# Changes to an antibody Fv against glutaredoxin

Target, glutaredoxin: MDFPPNQGLDQEEVTEQVEETIADNDVVLFMKGTELMPQCGYSRRALGLISEHREDFETVDVLESLDEYRVALNEHSGWETIPQTYVDGEFVGGSDILAELEERGELAETLNSA

Starting Fv, with heavy chain (HC) and light chain (LC) each numbered sequentially: VH: QVQLQQSGGGSVKPGGSLKLSCSASGFSVATSILSWVRQTPEKRLEWVASMGVFDREDYPDTVKGRFTISRDTVKNIVYLQMSSLRSEDTAMYYCVREKSPELYWGQGTTVTVSS VL: DVLLTQTPLSLPVSLGEQASISCRSSQSLEEGNFDNGLEWYLQKPGQSPKLLIYKTSERFSGVPDRFSGSGSGTDFTLKISRVEAEDLGIYYCFQMIFLPLTFGGGTKLEIK

Folding the sequences together gives this model.
Amino acid sequence: MDFPPNQGLDQEEVTEQVEETIADNDVVLFMKGTELMPQCGYSRRALGLISEHREDFETVDVLESLDEYRVALNEHSGWETIPQTYVDGEFVGGSDILAELEERGELAETLNSA
Amino acid sequence: QVQLQQSGGGSVKPGGSLKLSCSASGFSVATSILSWVRQTPEKRLEWVASMGVFDREDYPDTVKGRFTISRDTVKNIVYLQMSSLRSEDTAMYYCVREKSPELYWGQGTTVTVSS
Amino acid sequence: DVLLTQTPLSLPVSLGEQASISCRSSQSLEEGNFDNGLEWYLQKPGQSPKLLIYKTSERFSGVPDRFSGSGSGTDFTLKISRVEAEDLGIYYCFQMIFLPLTFGGGTKLEIK
Repeated sequence: MDFPPNQGLDQEEVTEQVEETIADNDVVLFMKGTELMPQCGYSRRALGLISEHREDFETVDVLESLDEYRVALNEHSGWETIPQTYVDGEFVGGSDILAELEERGELAETLNSA
Repeated sequence: QVQLQQSGGGSVKPGGSLKLSCSASGFSVATSILSWVRQTPEKRLEWVASMGVFDREDYPDTVKGRFTISRDTVKNIVYLQMSSLRSEDTAMYYCVREKSPELYWGQGTTVTVSS
Repeated sequence: DVLLTQTPLSLPVSLGEQASISCRSSQSLEEGNFDNGLEWYLQKPGQSPKLLIYKTSERFSGVPDRFSGSGSGTDFTLKISRVEAEDLGIYYCFQMIFLPLTFGGGTKLEIK
């Protein structure tokens, strides 16, 4: 029967959350862990890169439903890897693409599209 | 250009304290992931502190409670306050900025703890 | 914490020979396309460590093609096809998959 509401989300719930979060926010980072407690070095790098150019953005910790997030995010980006960054509803990349954009001097413009 | 310039090392007796400084230029310490990594006389590299973008501090058990990372965002400086020092803390200490795909390292500061 | 065990600890070679350095992880580093997050660094005398290889096998900008990395899971290898004098120093493997970030114990590449 019913379990405490703080257990992991099923696939349908995650798919809906991903769609809503991407649609409702200018910049979203799906990551392992939270912005205060990242759990993966690549997620921490992506967080750091975005934070250098934006004061505010949405973060989503995928760990409690990792398999479900991989499936849902793959429907949007074609990739199951974490982290993933979305800007104005469009997939930008993981930490390596963010780093490449930063090296080219393009990350600030990408993250602050108007 | 990005630079990390370190100071504040030296020799102390066991039980003593030191504060290491790392002056950054070319980027803001307020919005960066910053760490301290030490290299022992045996040339092992050990992470000893990190500070995330939102002031989250992390330490390994070997130094927890004795070492404190902090930053001054006005002066653009990262610090490592070390207390209750032991001979095992003798090492070259590096401040490190995480910037994908690599780590950017300061020049290193020697800390010697001996009787 | 993830333990990285490098072998050998000291590797004497003659110039022009191939060198091979092993790194073994206490936990699998495979997880998606970023899960082989093993990196290799070289520390030359008097310098800080410099990145050679990331993502297990990708050479960092400016690194000669005589350096190659390979491996998966828990077993990783750095090869130098023809050792040159500028390659001497201490090599470290390094992992980013798990926090805290951890380094291997180092392998000193030196002249035989």

All structures and binding effects were predicted by computation, and none was measured experimentally.

## 1. LC L101→F

LC L101→F, in CDR-L3, gave weaker predicted binding than the starting design, which remained the current lead. The leucine had only grazed target G41 and R44. The phenylalanine design could not be placed confidently, so its contacts were unknown.

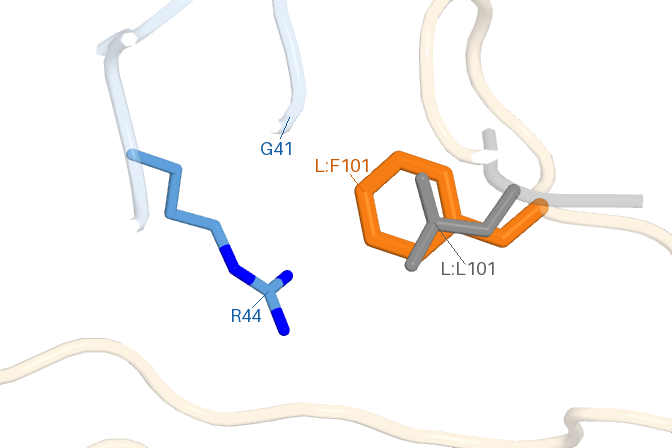
LC L101→F near target G41 and R44, with the old side chain gray, the new one orange and target residues blue. Each close-up shows one of several predicted models, with close polar atoms joined by dashes; the text follows the consensus of the predictions, so the two can differ.

## 2. LC L99→W

Predicted binding was weaker with LC L99→W, also in CDR-L3, and the change was dropped. Leucine had packed against target loop residues Q39 and C40. No reliable pose emerged with tryptophan, whose rigid indole may have been too large for this spot.

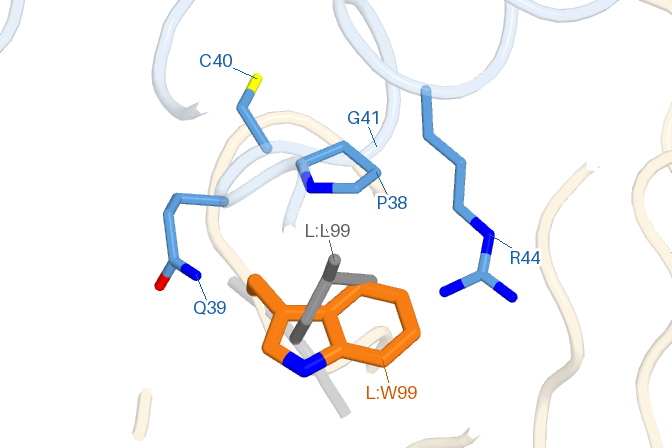
LC L99→W with target P38, Q39, C40, G41 and R44.

## 3. HC I33→S

In CDR-H1, HC I33→S weakened predicted binding and was not kept. Isoleucine had rested against target R44, whose side chain offers a nonpolar stretch below its charged tip. The serine design's placement was uncertain, but a small polar residue would plausibly cover that stretch poorly.

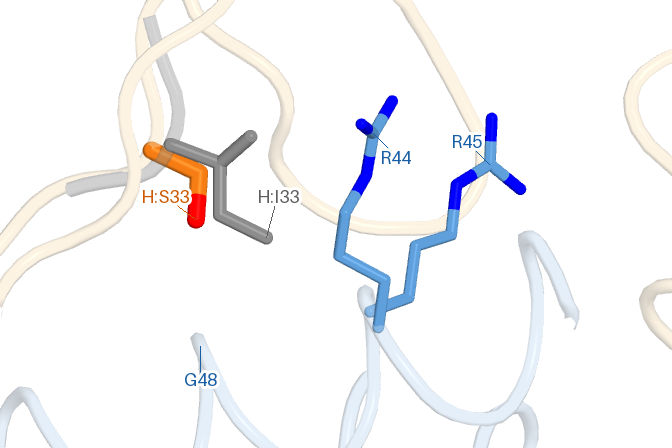
HC I33→S, laid onto the earlier design's pose, with target R44, R45 and G48.

## 4. LC M96→Y

LC M96→Y, in CDR-L3, left predicted binding about the same, and methionine was retained. Both residues formed a backbone-to-backbone hydrogen bond with target G41 and packed against target G41, Y42 and R45. LC E31 gained contacts with target T81 and I82, without a clear net benefit.

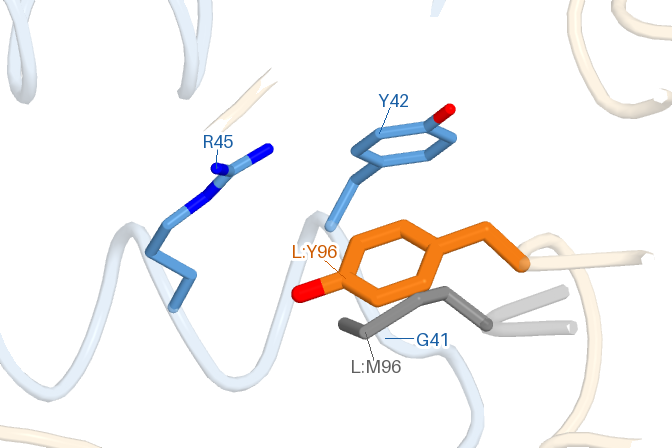
LC M96→Y with target G41, Y42 and R45.

## 5. LC L101→W

The design carrying LC L101→W had weaker predicted binding and was set aside. The leucine's light contact with target G41 and R44 gave way to an unresolved pose. Together with the phenylalanine result, this suggested little room for an aromatic ring.

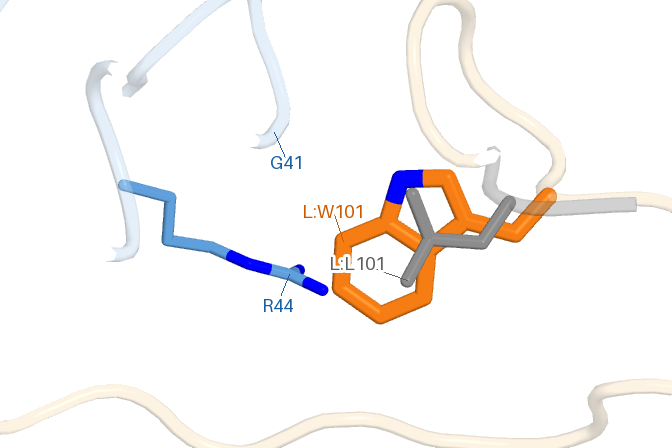
LC L101→W, laid onto the earlier design's pose, with target G41 and R44.

## 6. HC K99→H and LC D35→F

Combining HC K99→H in CDR-H3 with LC D35→F in CDR-L1 gave stronger predicted binding, and this design became the current lead. Lysine had packed against target E102 and formed a salt bridge with it. Histidine instead packed against target L49 and made a backbone hydrogen bond to target R45.

LC D35 had lacked a steady contact, whereas phenylalanine packed against target Y42 and T81, plausibly burying nonpolar surface. LC F34 lost its contact with target T81, while LC E31 gained packing against target T81 and I82 and a hydrogen bond to the I82 backbone. Neither change was tested alone, so credit could not be divided.

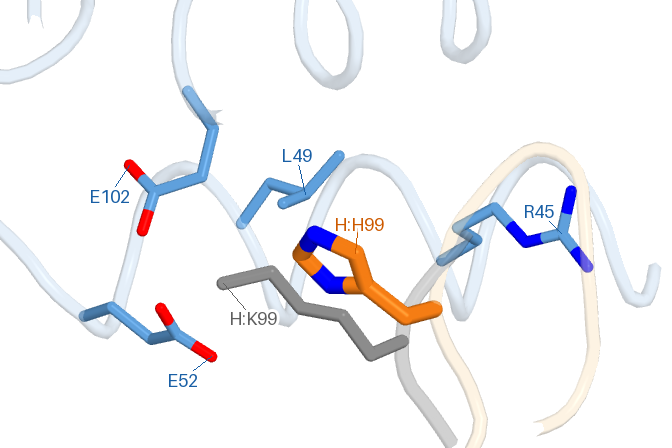
HC K99→H with target R45, L49, E52 and E102.

## 7. HC S100→G

Predicted binding became stronger with HC S100→G in CDR-H3, which was carried forward. Serine had hydrogen-bonded to and packed against target R45, while glycine only brushed target R45, L49 and A99.

HC H99 traded its backbone bond to target R45 for packing and a hydrogen bond with target E102. HC P101 gained packing against target A99, although HC T31 lost its packing against target E52. Glycine's small size and backbone freedom may have let the loop settle better against the target helices.

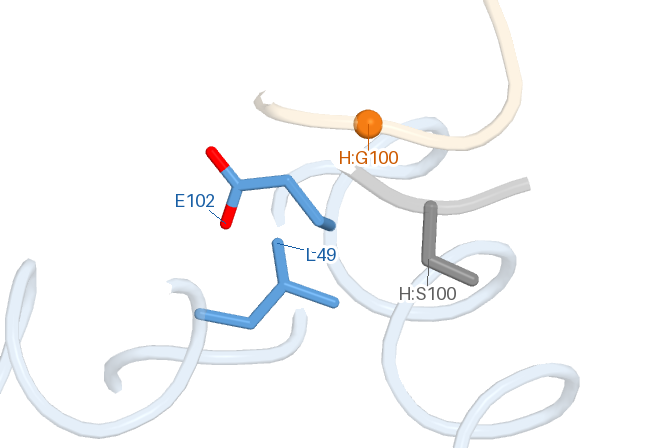
HC S100→G, with the old binder laid onto the new pose, near target L49 and E102.

## 8. HC H99→Y

HC H99→Y weakened predicted binding, so histidine stayed. Tyrosine still packed against target E102 but lacked histidine's hydrogen bond to it. HC P101 also lost its packing against target A99 and E103, and LC Y54 its hydrogen bond to target E100. The longer side chain may have displaced the loop.

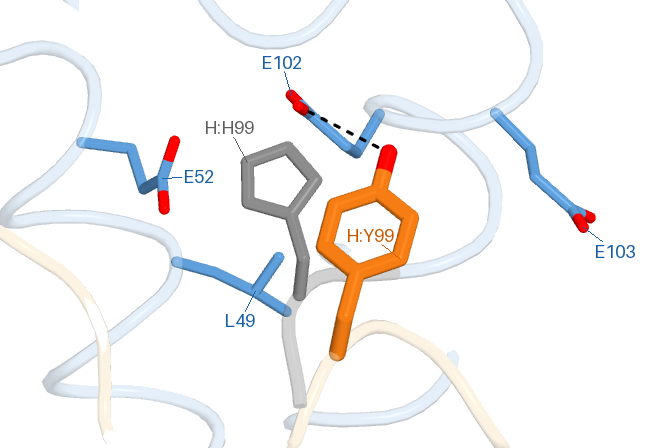
HC H99→Y with target L49, E52, E102 and E103.

## 9. LC L38→I and LC I97→W

With LC L38→I in CDR-L1 and LC I97→W in CDR-L3, predicted binding was much weaker, and both were discarded. Neither residue at LC 38 made steady target contact, while tryptophan, like isoleucine, packed against target Y42. LC E39 even gained a salt bridge with target R45. The contacts did not explain the loss, and neither change was isolated.

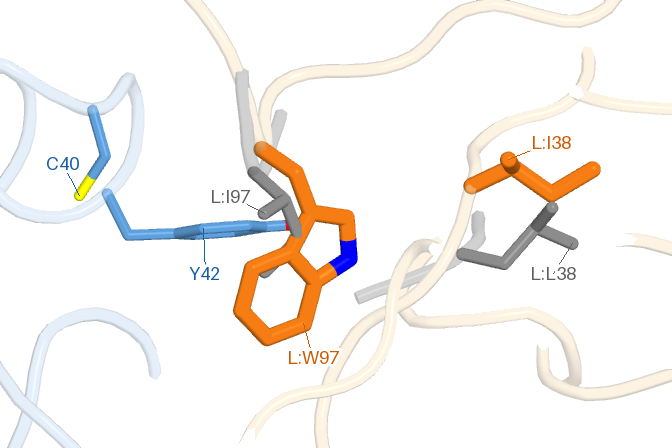
LC I97→W and LC L38→I with target C40 and Y42.

## 10. HC G52→R

HC G52→R, in CDR-H2, made predicted binding much weaker and was rejected. Glycine had no steady target contact, and the arginine design yielded no dependable pose. A long, positive side chain may have crowded the loop or been repelled by nearby target R44.

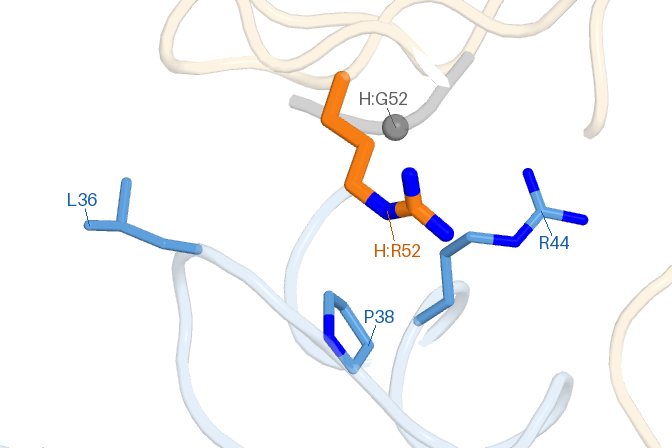
HC G52→R with target L36, P38 and R44.

## 11. HC I33→E

Much weaker predicted binding followed HC I33→E, leaving the current lead unchanged. Glutamate might in principle have paired with target R44, but the complex could not be modelled confidently. As with serine, the result suggested that isoleucine's nonpolar packing on that arginine mattered.

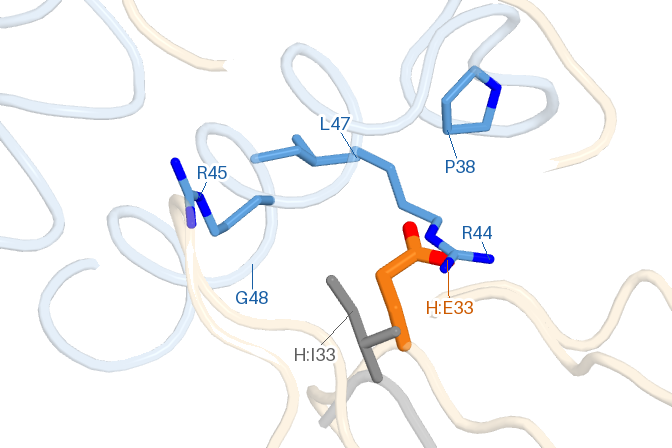
HC I33→E, laid onto the earlier design's pose, with target P38, R44, R45, L47 and G48.

## 12. LC I97→L

LC I97→L strengthened predicted binding and entered the current lead. Both isomers packed against target Y42, and the only other difference was loss of the hydrogen bond between LC Y54 and target E100. Leucine branches farther from the backbone and may have fitted the ring better, though the contacts did not show why.

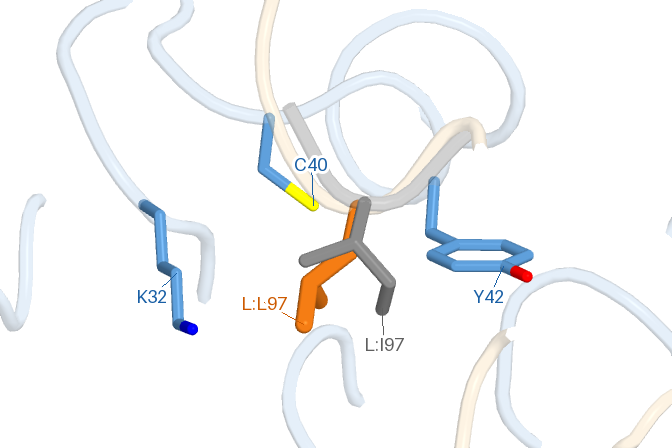
LC I97→L with target K32, C40 and Y42.

## 13. HC I33→Y

Predicted binding was essentially unchanged by HC I33→Y, and isoleucine was kept. Tyrosine preserved the packing against target R44, while HC H99 lost its contacts with target E102 and packed against target G48. Set beside serine and glutamate, this suggested that HC 33 needed substantial nonpolar surface, either aliphatic or aromatic.

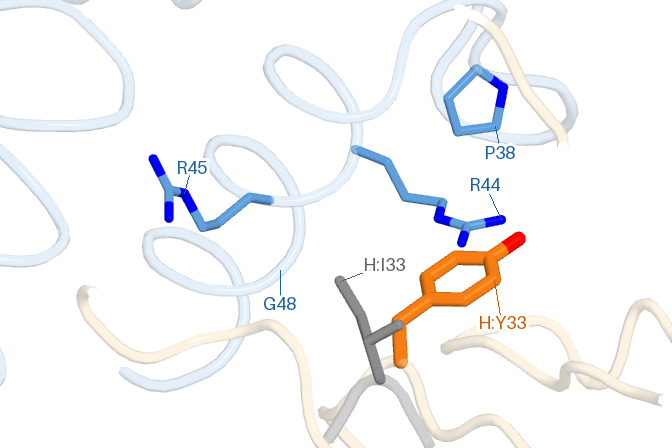
HC I33→Y with target P38, R44, R45 and G48.

## 14. LC M96→F

LC M96→F produced much weaker predicted binding and was not adopted. Phenylalanine kept methionine's backbone bond to target G41 and its packing against target G41, Y42 and R45. LC L97 gained a backbone bond to target G41, and HC P101 lost contact with target A99. These shifts did not account for so large a drop. Ring size alone seemed insufficient too, since tyrosine had been tolerated in the starting design.

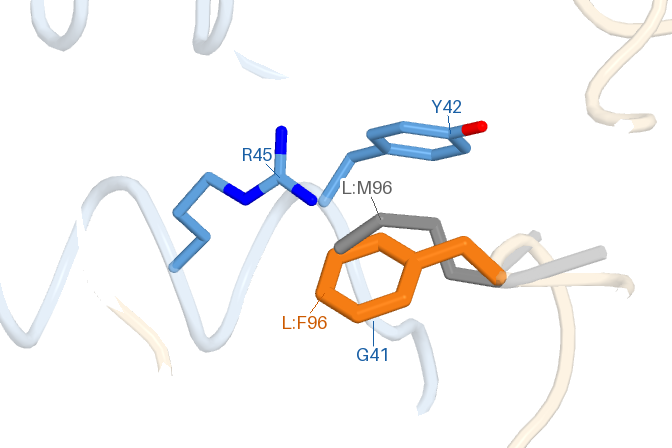
LC M96→F with target G41, Y42 and R45.

## 15. LC E31→D

In CDR-L1, LC E31→D gave stronger predicted binding and became part of the current lead. Aspartate preserved the salt bridges with target K32 and R70, the packing against target T81 and the hydrogen bond to the target I82 backbone. It gave up packing against I82 but added a backbone hydrogen bond to T81.

LC N33 also gained a backbone hydrogen bond to target E80, and LC E39 a hydrogen bond to target Y42. The shorter acid may have drawn the loop closer while still complementing the positive charges.

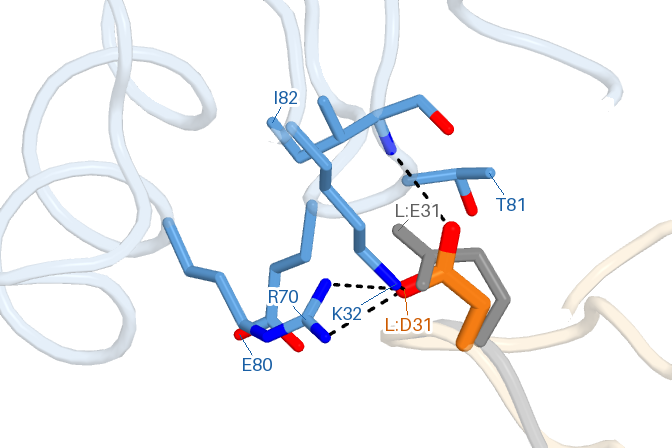
LC E31→D with target K32, R70, E80, T81 and I82.

## 16. LC M96→V

Predicted binding was weaker after LC M96→V, so methionine remained. Valine kept the same contacts with target G41, Y42 and R45. HC E98 and LC E39 gained salt bridges with target R45, and HC F54 gained packing against target L47. However, HC P101 lost its contacts with target R45 and E103, and LC N33 its backbone bond to target E80. The side chain at LC 96 may therefore have influenced how neighboring loops sat.

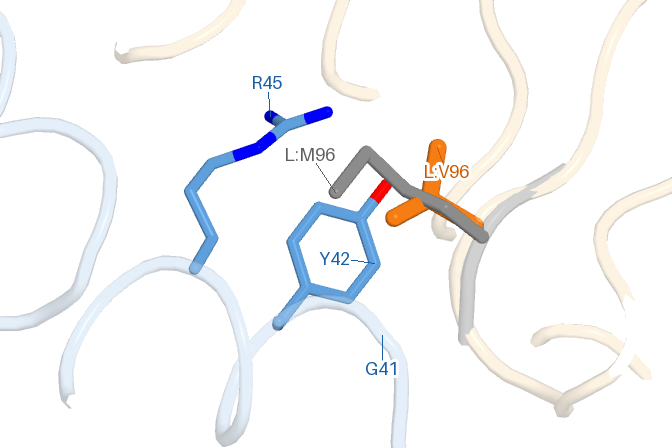
LC M96→V with target G41, Y42 and R45.

## 17. HC S32→N

HC S32→N, in CDR-H1, made no appreciable difference to predicted binding, and serine stayed. Both small polar residues hydrogen-bonded to target E52, so asparagine apparently filled the same role.

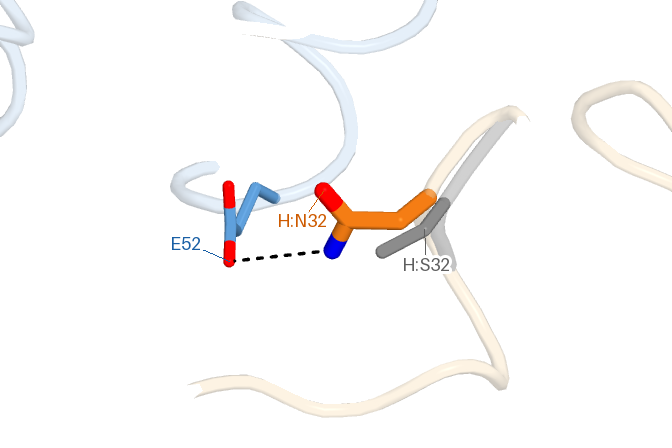
HC S32→N with target E52.

## Final design and target preferences

Design 15 was the best overall, combining HC K99→H and S100→G with LC E31→D, D35→F and I97→L. Its interface was modelled confidently, and its predicted binding was much stronger than the starting design's.

Final sequence: VH: QVQLQQSGGGSVKPGGSLKLSCSASGFSVATSILSWVRQTPEKRLEWVASMGVFDREDYPDTVKGRFTISRDTVKNIVYLQMSSLRSEDTAMYYCVREHGPELYWGQGTTVTVSS VL: DVLLTQTPLSLPVSLGEQASISCRSSQSLEDGNFFNGLEWYLQKPGQSPKLLIYKTSERFSGVPDRFSGSGSGTDFTLKISRVEAEDLGIYYCFQMLFLPLTFGGGTKLEIK

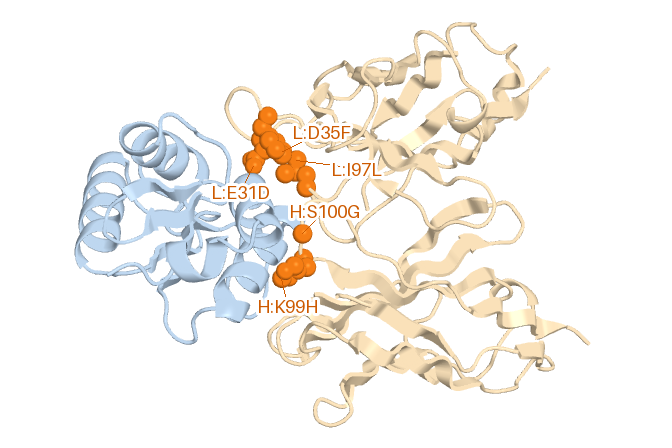
The whole final complex, with the target pale blue, the binder pale orange and side chains that differ from the start as orange spheres.

The predictions favored nonpolar packing around target G41, Y42 and R44. This meant leucines at LC 97, 99 and 101, methionine at LC 96, and isoleucine or tyrosine at HC 33. Tyrosine was also tolerated at LC 96. LC F35 covered target Y42 and T81, though it was introduced only together with HC H99.

Among the polar contacts, the predictions favored a short acid at LC 31 facing target K32 and R70, and a small hydrogen-bonding residue at HC 32 facing target E52. In CDR-H3, they preferred histidine to tyrosine at HC 99, beside target L49 and E102, and glycine to serine at HC 100. Untested salt bridges also supported the modelled interface: HC R97 with target E52, HC E98 with target R44, and LC K55 with target D96.

The predictions argued against tryptophan at LC 99, phenylalanine or tryptophan at LC 101, and phenylalanine or valine at LC 96. They also disfavored serine or glutamate at HC 33, arginine at HC 52, and the pairing of LC I38 with LC W97.